Engineer: The site on this UPF0033 domain-containing protein mixes greasy side chains with charged and polar ones, across helices and a loop. How does a nanobody cover the former without leaving the latter cut off from water and unpaired?

The target is: MTPTDNTDQNANPLFVDARGLKCPMPVIKLQQAIRQLKNGSEIASKTSRDTCQIIMACTDAGAPKDIESWCRVNRHTFLGCEPADDGYQCRIEVTL

The starting nanobody is: EVQLVESGGGLVQAGGSLRLSCVASGISISDSILAWYRQPPGNERDWVATILVESPYYADSVKGRFTVSRDNAKNTLYLQMNSLEPEDTATYYCWDVDDDIWGQGTLVTVSS

Analyst: Every structure and effect on binding here comes from computation, not experiment. Numbering is sequential along each chain, not by an antibody scheme. Initially, the binder's framework W47 and CDR2 Y57 meet the target's P24, while CDR2 L52 and V53 meet its V27 and V73. In CDR3, V97 lies against target I28, and D98 forms a salt bridge with target R35.

Engineer: Each step modifies the baseline, the best design so far. What about D31S with Y57F? Binder D31, in CDR1, grazes target R35, and Y57 rests on P24.

Analyst: Predicted binding is about the same, so neither stays. S31 has no steady contact, while F57 lies against the target's C23, P24 and D66. The ring may suffice without its hydroxyl here.

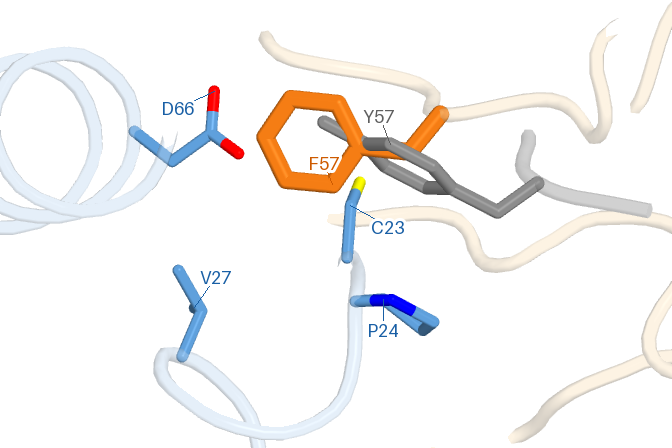
Y57F beside target C23, P24, V27 and D66, with the old side chain gray, the new one orange and target residues blue. These views use one predicted model apiece and draw its polar contacts as dashes; the text follows the consensus of the predictions, so the two can differ.

Engineer: And S32F? That CDR1 serine has no steady target contact.

Analyst: It is predicted to be harmless, but no improvement, so it is dropped. The pose shifts and F32 only brushes target R35, probably burying little of its ring.

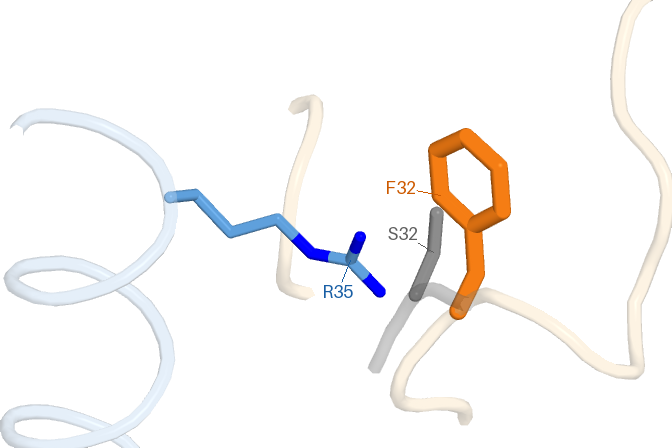
S32F with target R35.

Engineer: How about I33Y and L52M? CDR1's I33 skims target V27 and Q31, and L52 sits on V27.

Analyst: This variant is predicted to bind more weakly, and no reliable pose emerges. The bulky tyrosine or the flexible methionine may fit poorly, but their effects can't be separated.

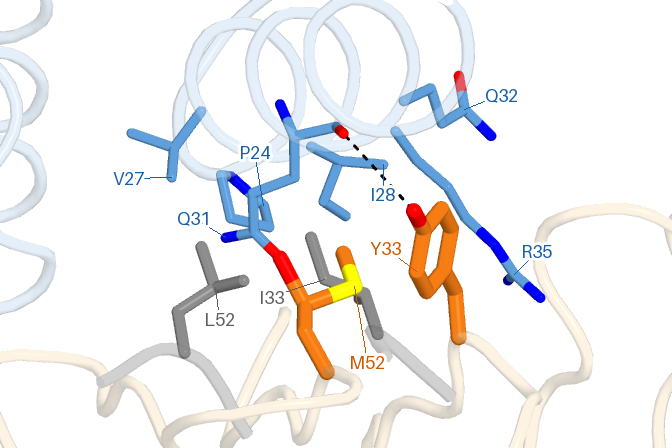
I33Y and L52M with target P24, V27, I28, Q31, Q32 and R35.

Engineer: What do S55K in CDR2 and D99Y in CDR3 do? Neither old residue steadily touches the target.

Analyst: Together they are predicted to strengthen binding, giving a new baseline. K55 has no steady contact and Y99 just grazes target R35. Elsewhere, binder D60 gains a salt bridge to target K22, and binder W95 meets target Q32. The benefit may be indirect, since the substituted residues' own contacts explain little.

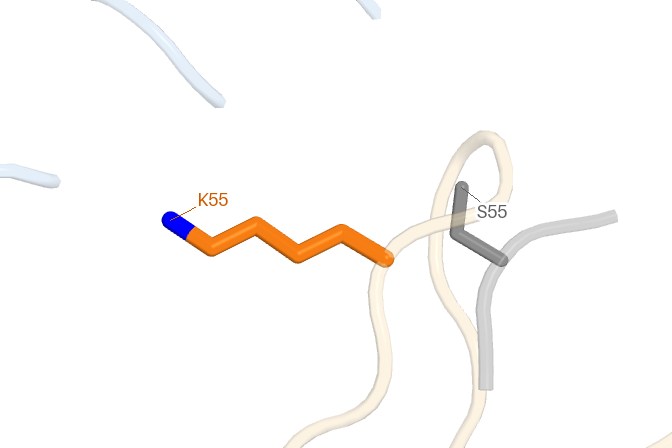
S55K, with no target residue close enough to draw.

Engineer: Take L52Y with V53T. L52 now contacts target V27, D66 and W70, and V53 contacts W70 and V73.

Analyst: The pair is predicted to weaken binding sharply, and the model finds no convincing pose. Tyrosine could crowd position 52, while threonine puts a hydroxyl against a nonpolar patch. Either could be responsible.

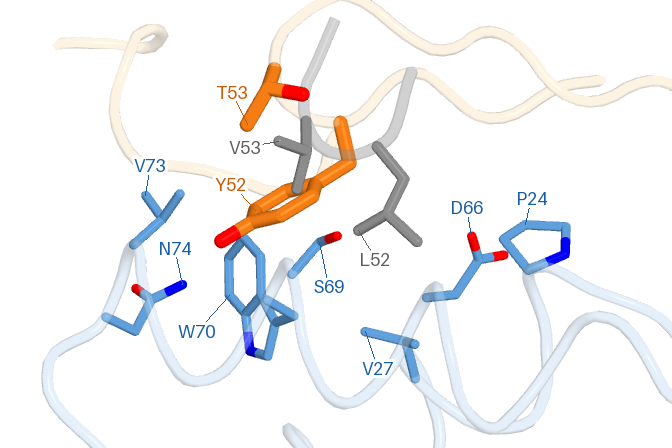
L52Y and V53T laid onto the earlier design's pose, with target P24, V27, D66, S69, W70, V73 and N74.

Engineer: What about D31N alone? In this baseline, D31 lightly touches target N74.

Analyst: Predicted binding hardly changes, and the baseline stands. N31 has no steady contact. Binder V97 gains a backbone hydrogen bond to target R35, while binder D98 loses its hydrogen bond to target Q31, perhaps an even trade.

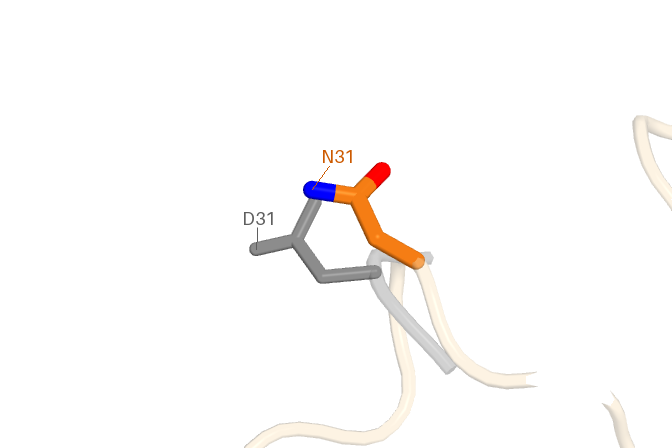
D31N, with no target residue near enough to show.

Engineer: And D31S with D100G? D31 is at the edge of target N74, and CDR3's D100 leans on R35.

Analyst: That is predicted to be harmful. S31 still brushes N74, but G100 has no steady contact. Losing an acidic side chain beside the arginine, or loosening the loop, is a plausible cause, though D100G isn't isolated.

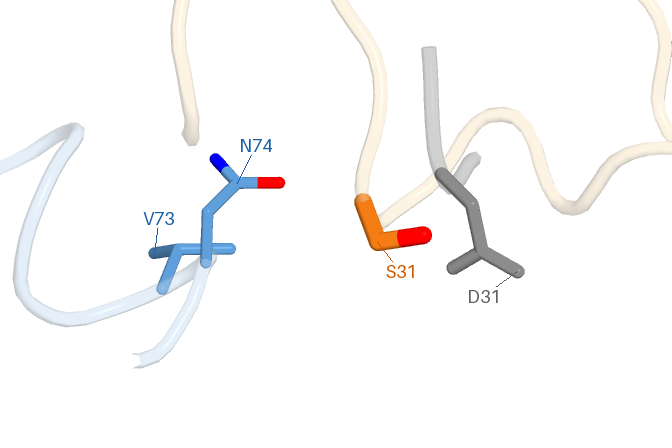
D31S with target V73 and N74.

Engineer: What happens with Y57A? The tyrosine covers target C23, P24 and D66, and hydrogen-bonds to D66.

Analyst: The design is predicted to bind far more weakly, with no dependable pose. Alanine removes both ring and hydroxyl. Since phenylalanine was tolerated earlier alongside D31S, the ring against the target's loop is probably the larger loss.

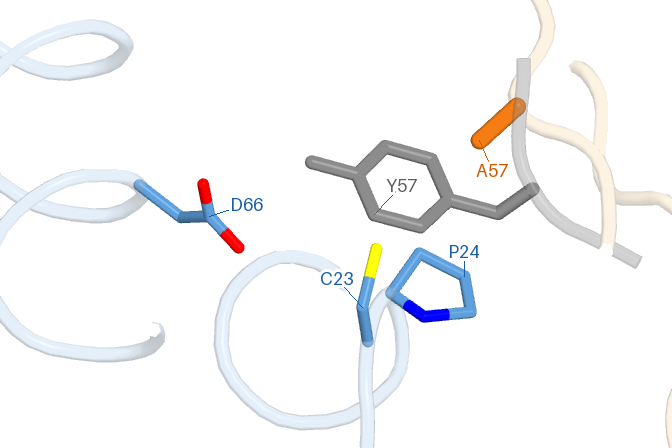
Y57A with target C23, P24 and D66.

Engineer: How does I33L fare? I33 now rests against target Q31 and W70.

Analyst: It is predicted to bind more tightly and becomes the baseline. L33 keeps those contacts and adds target I28. Leucine is the same size but branches farther from the backbone, which likely suits the space between the target's helices.

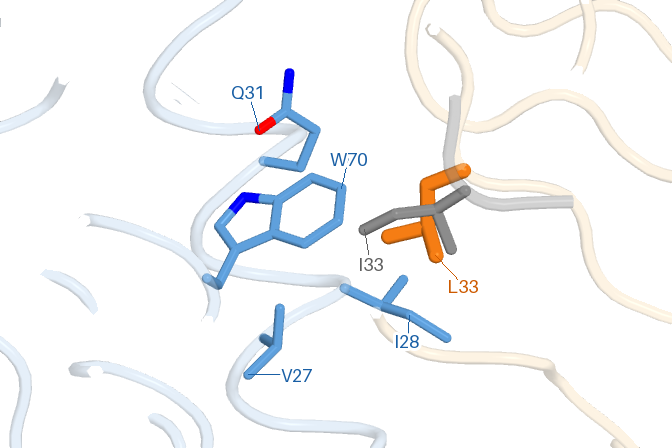
I33L with target V27, I28, Q31 and W70.

Engineer: Consider T50N with D100E. CDR2's T50 sits on target P24, and D100 only skims R35 in this baseline.

Analyst: They are predicted to be very harmful, and the pose is unresolved. Asparagine brings a polar amide to the proline's ring, while glutamate keeps the charge with a longer reach. That makes T50N the likelier cause, but only by inference.

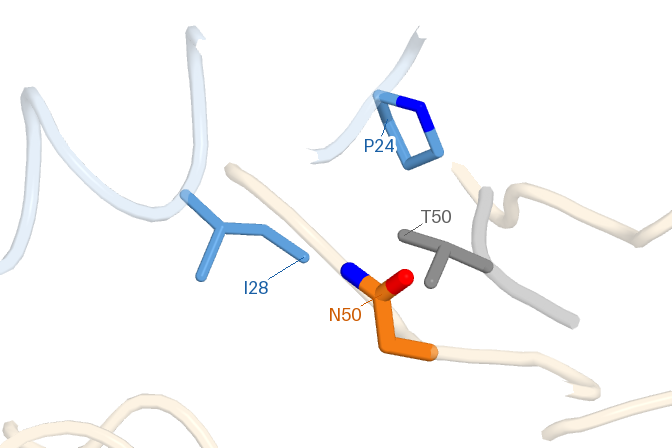
T50N with target P24 and I28.

Engineer: And D98F? The aspartate lies against target Q31 and hydrogen-bonds to it, with a backbone hydrogen bond to R35.

Analyst: The substitution is predicted to be helpful and is carried forward. F98 lies against target Q31 and W70. Binder D100 gains a salt bridge with R35, although L33 loses I28. Covering the tryptophan probably outweighs the lost hydrogen bonds, with another acid serving the arginine.

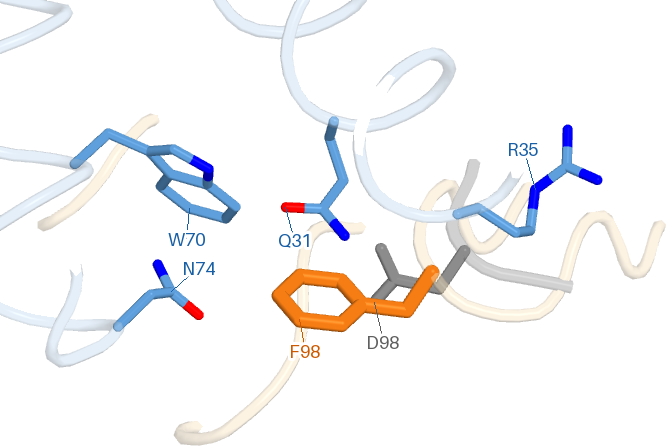
D98F with target Q31, R35, W70 and N74.

Engineer: What about D31N, V53L and P56L together? V53 contacts target W70, while D31 and CDR2's P56 have no steady partner.

Analyst: This design is predicted to bind more tightly, so all three join the baseline. L53 spans target S69, W70 and V73, N31 grazes W70, and L56 has no steady contact. Binder L33 gains V27 and I28, and K55 forms a salt bridge with target D66, while the L52 contact with P24 and the D60 bridge to K22 disappear. Leucine's longer reach at 53 may help, but no substitution can take sole credit.

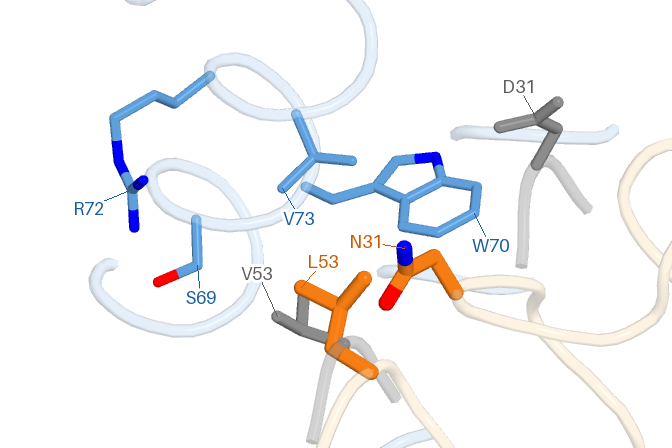
V53L and D31N with target S69, W70, R72 and V73.

Engineer: What does Y99D do? It restores the starting residue where tyrosine just brushes target R35.

Analyst: The reversion is predicted to weaken binding, so Y99 stays. D99 brushes R35 too, so contacts don't explain the difference. It does suggest that D99Y contributed to the earlier gain.

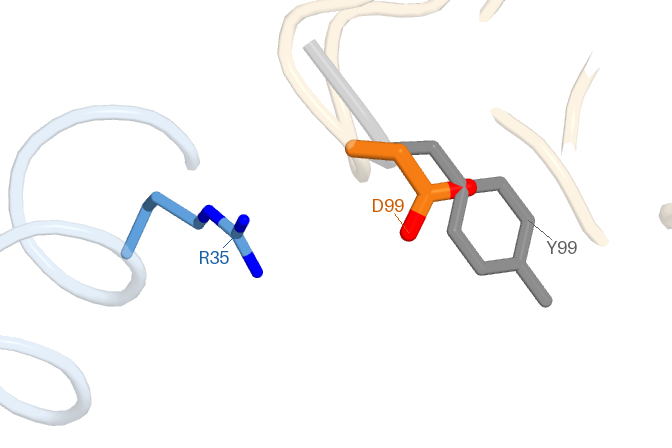
Y99D with target R35.

Engineer: And L52V? The leucine lies against target V27, D66 and W70.

Analyst: The valine variant is predicted to bind more weakly. V52 touches target P24 and W70 but not V27 or D66, and binder L33 also loses V27. The shorter side chain probably underfills this space.

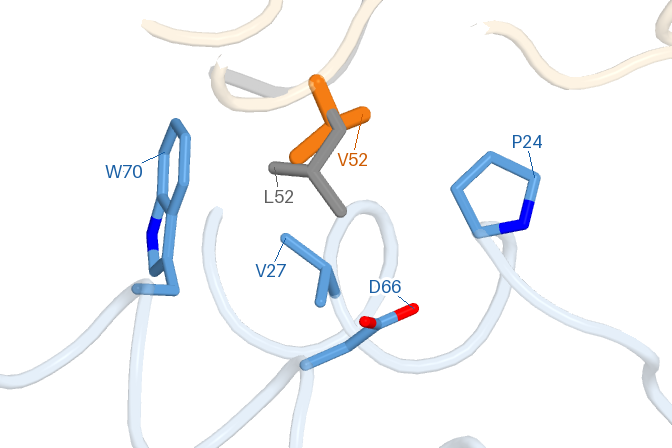
L52V with target P24, V27, D66 and W70.

Engineer: Take L53Q, F98L and D100N. L53 covers target S69, W70 and V73, F98 meets Q31 and W70, and D100 leans on R35.

Analyst: The combination is predicted to be harmful. Q53 only skims its former partners, L98 keeps W70 alone, and N100 still meets R35, without a charge. Looser nonpolar packing or weaker attraction to the arginine could account for it.

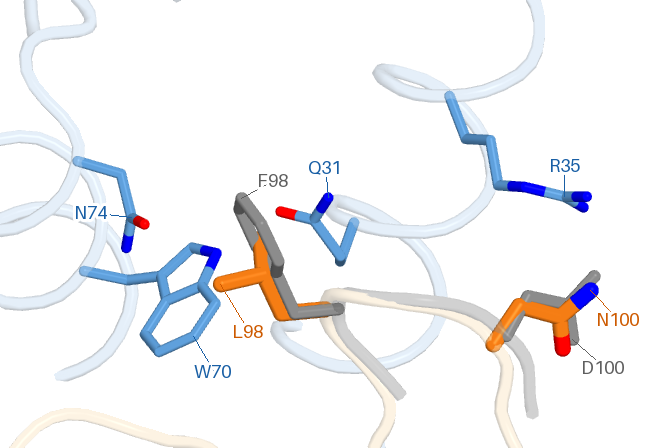
F98L and D100N with target Q31, R35, W70 and N74.

Engineer: How about T50M with V97D? T50 rests on target P24, and V97 on I28 and Q31.

Analyst: These are predicted to weaken binding greatly. M50 touches target P24 and I28. D97 makes backbone hydrogen bonds to Q31 and R35 and a hydrogen bond to W70, but binder L53 loses W70, and F98 loses both Q31 and W70. The new bonds apparently can't repay the lost packing and a possibly buried charge, though methionine may share the blame.

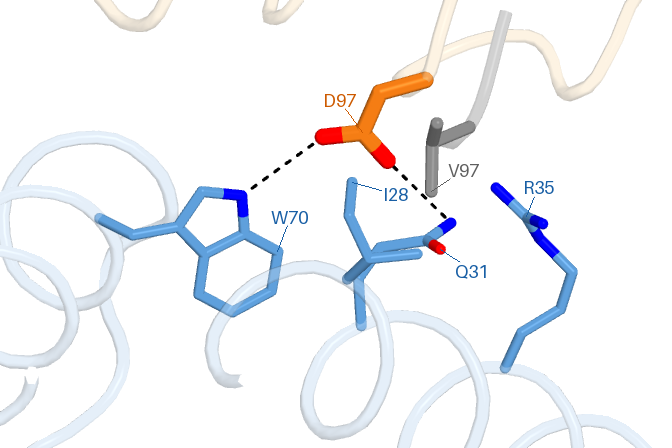
V97D with target I28, Q31, R35 and W70.

Engineer: What of L52Q, Y57I and F98L? L52 contacts target V27, D66 and W70. Y57 covers C23 and P24 and hydrogen-bonds to D66, and F98 meets Q31 and W70.

Analyst: The variant is predicted to bind much more weakly, and its placement is uncertain. Making 52 polar and removing the ring at 57 could each undermine CDR2, consistent with the separate losses from L52V and Y57A.

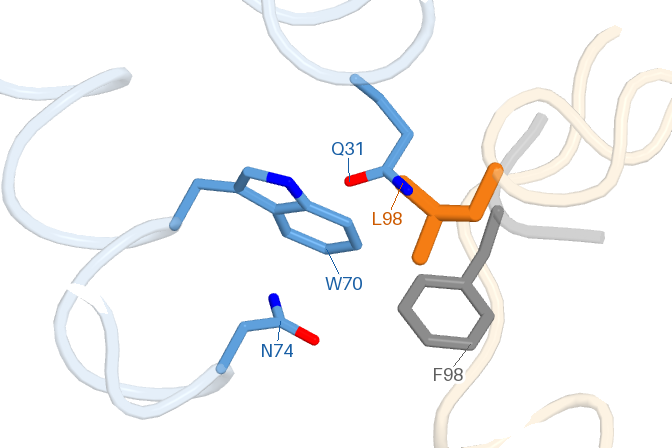
F98L laid onto the earlier design's pose, with target Q31, W70 and N74.

Engineer: And L52Y with Y57F? Again, L52 sits among target V27, D66 and W70, and Y57 lies on C23 and P24, bonded to D66.

Analyst: A large weakening of binding is predicted, with no trustworthy pose. Both variants containing L52Y fare badly, whereas Y57F was tolerated in the starting design. Crowding at 52 is therefore the likelier explanation, though the lost hydroxyl may matter more now.

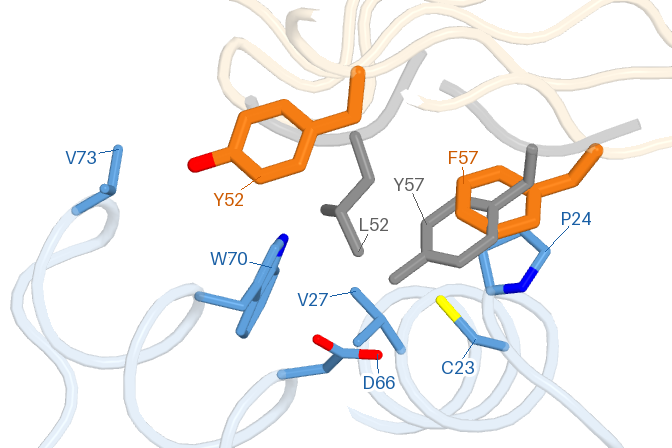
L52Y and Y57F with target C23, P24, V27, D66, W70 and V73.

Engineer: What about F98L by itself, where the ring meets target Q31 and W70?

Analyst: It is predicted to be harmless, without a gain, so F98 stays. L98 keeps W70 but not Q31, suggesting that nonpolar cover of the tryptophan is enough. The losses in the combinations containing F98L probably come mainly from its companions.

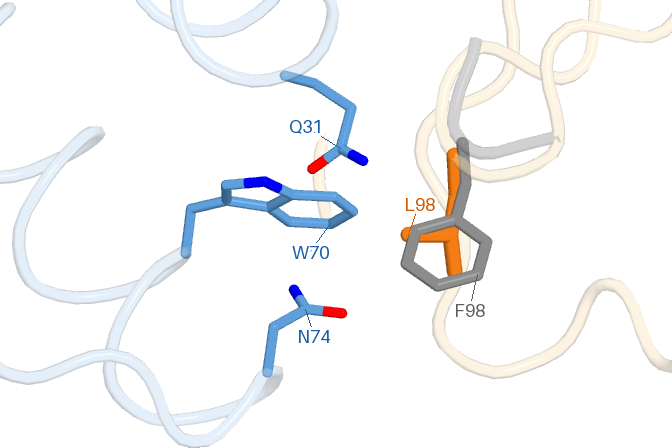
F98L with target Q31, W70 and N74.

Engineer: Which design comes out best overall?

Analyst: The baseline carrying D31N, I33L, V53L, S55K, P56L, D98F and D99Y. Its modelled interface is confident, and it is predicted to bind far more tightly than the start.

Its sequence is: EVQLVESGGGLVQAGGSLRLSCVASGISISNSLLAWYRQPPGNERDWVATILLEKLYYADSVKGRFTVSRDNAKNTLYLQMNSLEPEDTATYYCWDVFYDIWGQGTLVTVSS

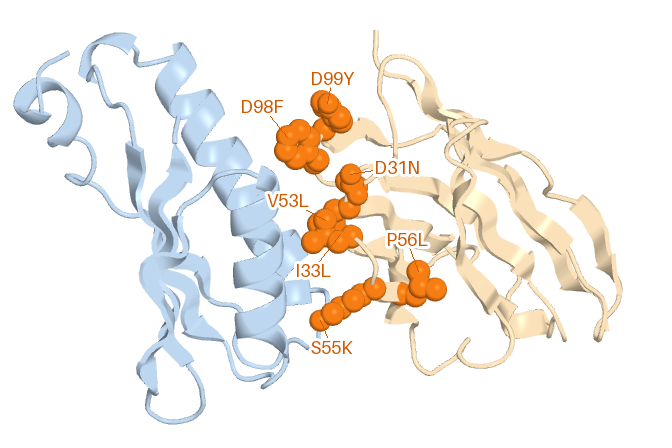
The whole final complex, with the target pale blue, the binder pale orange and side chains that differ from the start as orange spheres.

Engineer: So what does this target want from a binder?

Analyst: The predictions favor close-fitting nonpolar cover of the target's V27, I28, W70 and V73. That means leucines at binder 33, 52 and 53, valine at 97, and phenylalanine or leucine at 98, with W95 also on I28. Against the target's P24 loop, they favor an aromatic ring at 57, accompanied by W47 and T50. Around that core, binder Y57 and K55 pair with target D66, and D100 sits by target R35. Tyrosine is preferred to aspartate at 99, for unclear reasons.

They argue against shortening 52 or stripping the ring from 57. Less directly, since the evidence comes from combinations, they disfavor tyrosine at 33 or 52, more polar residues at 50, 52, 53 or 97, and giving up the acid at 100.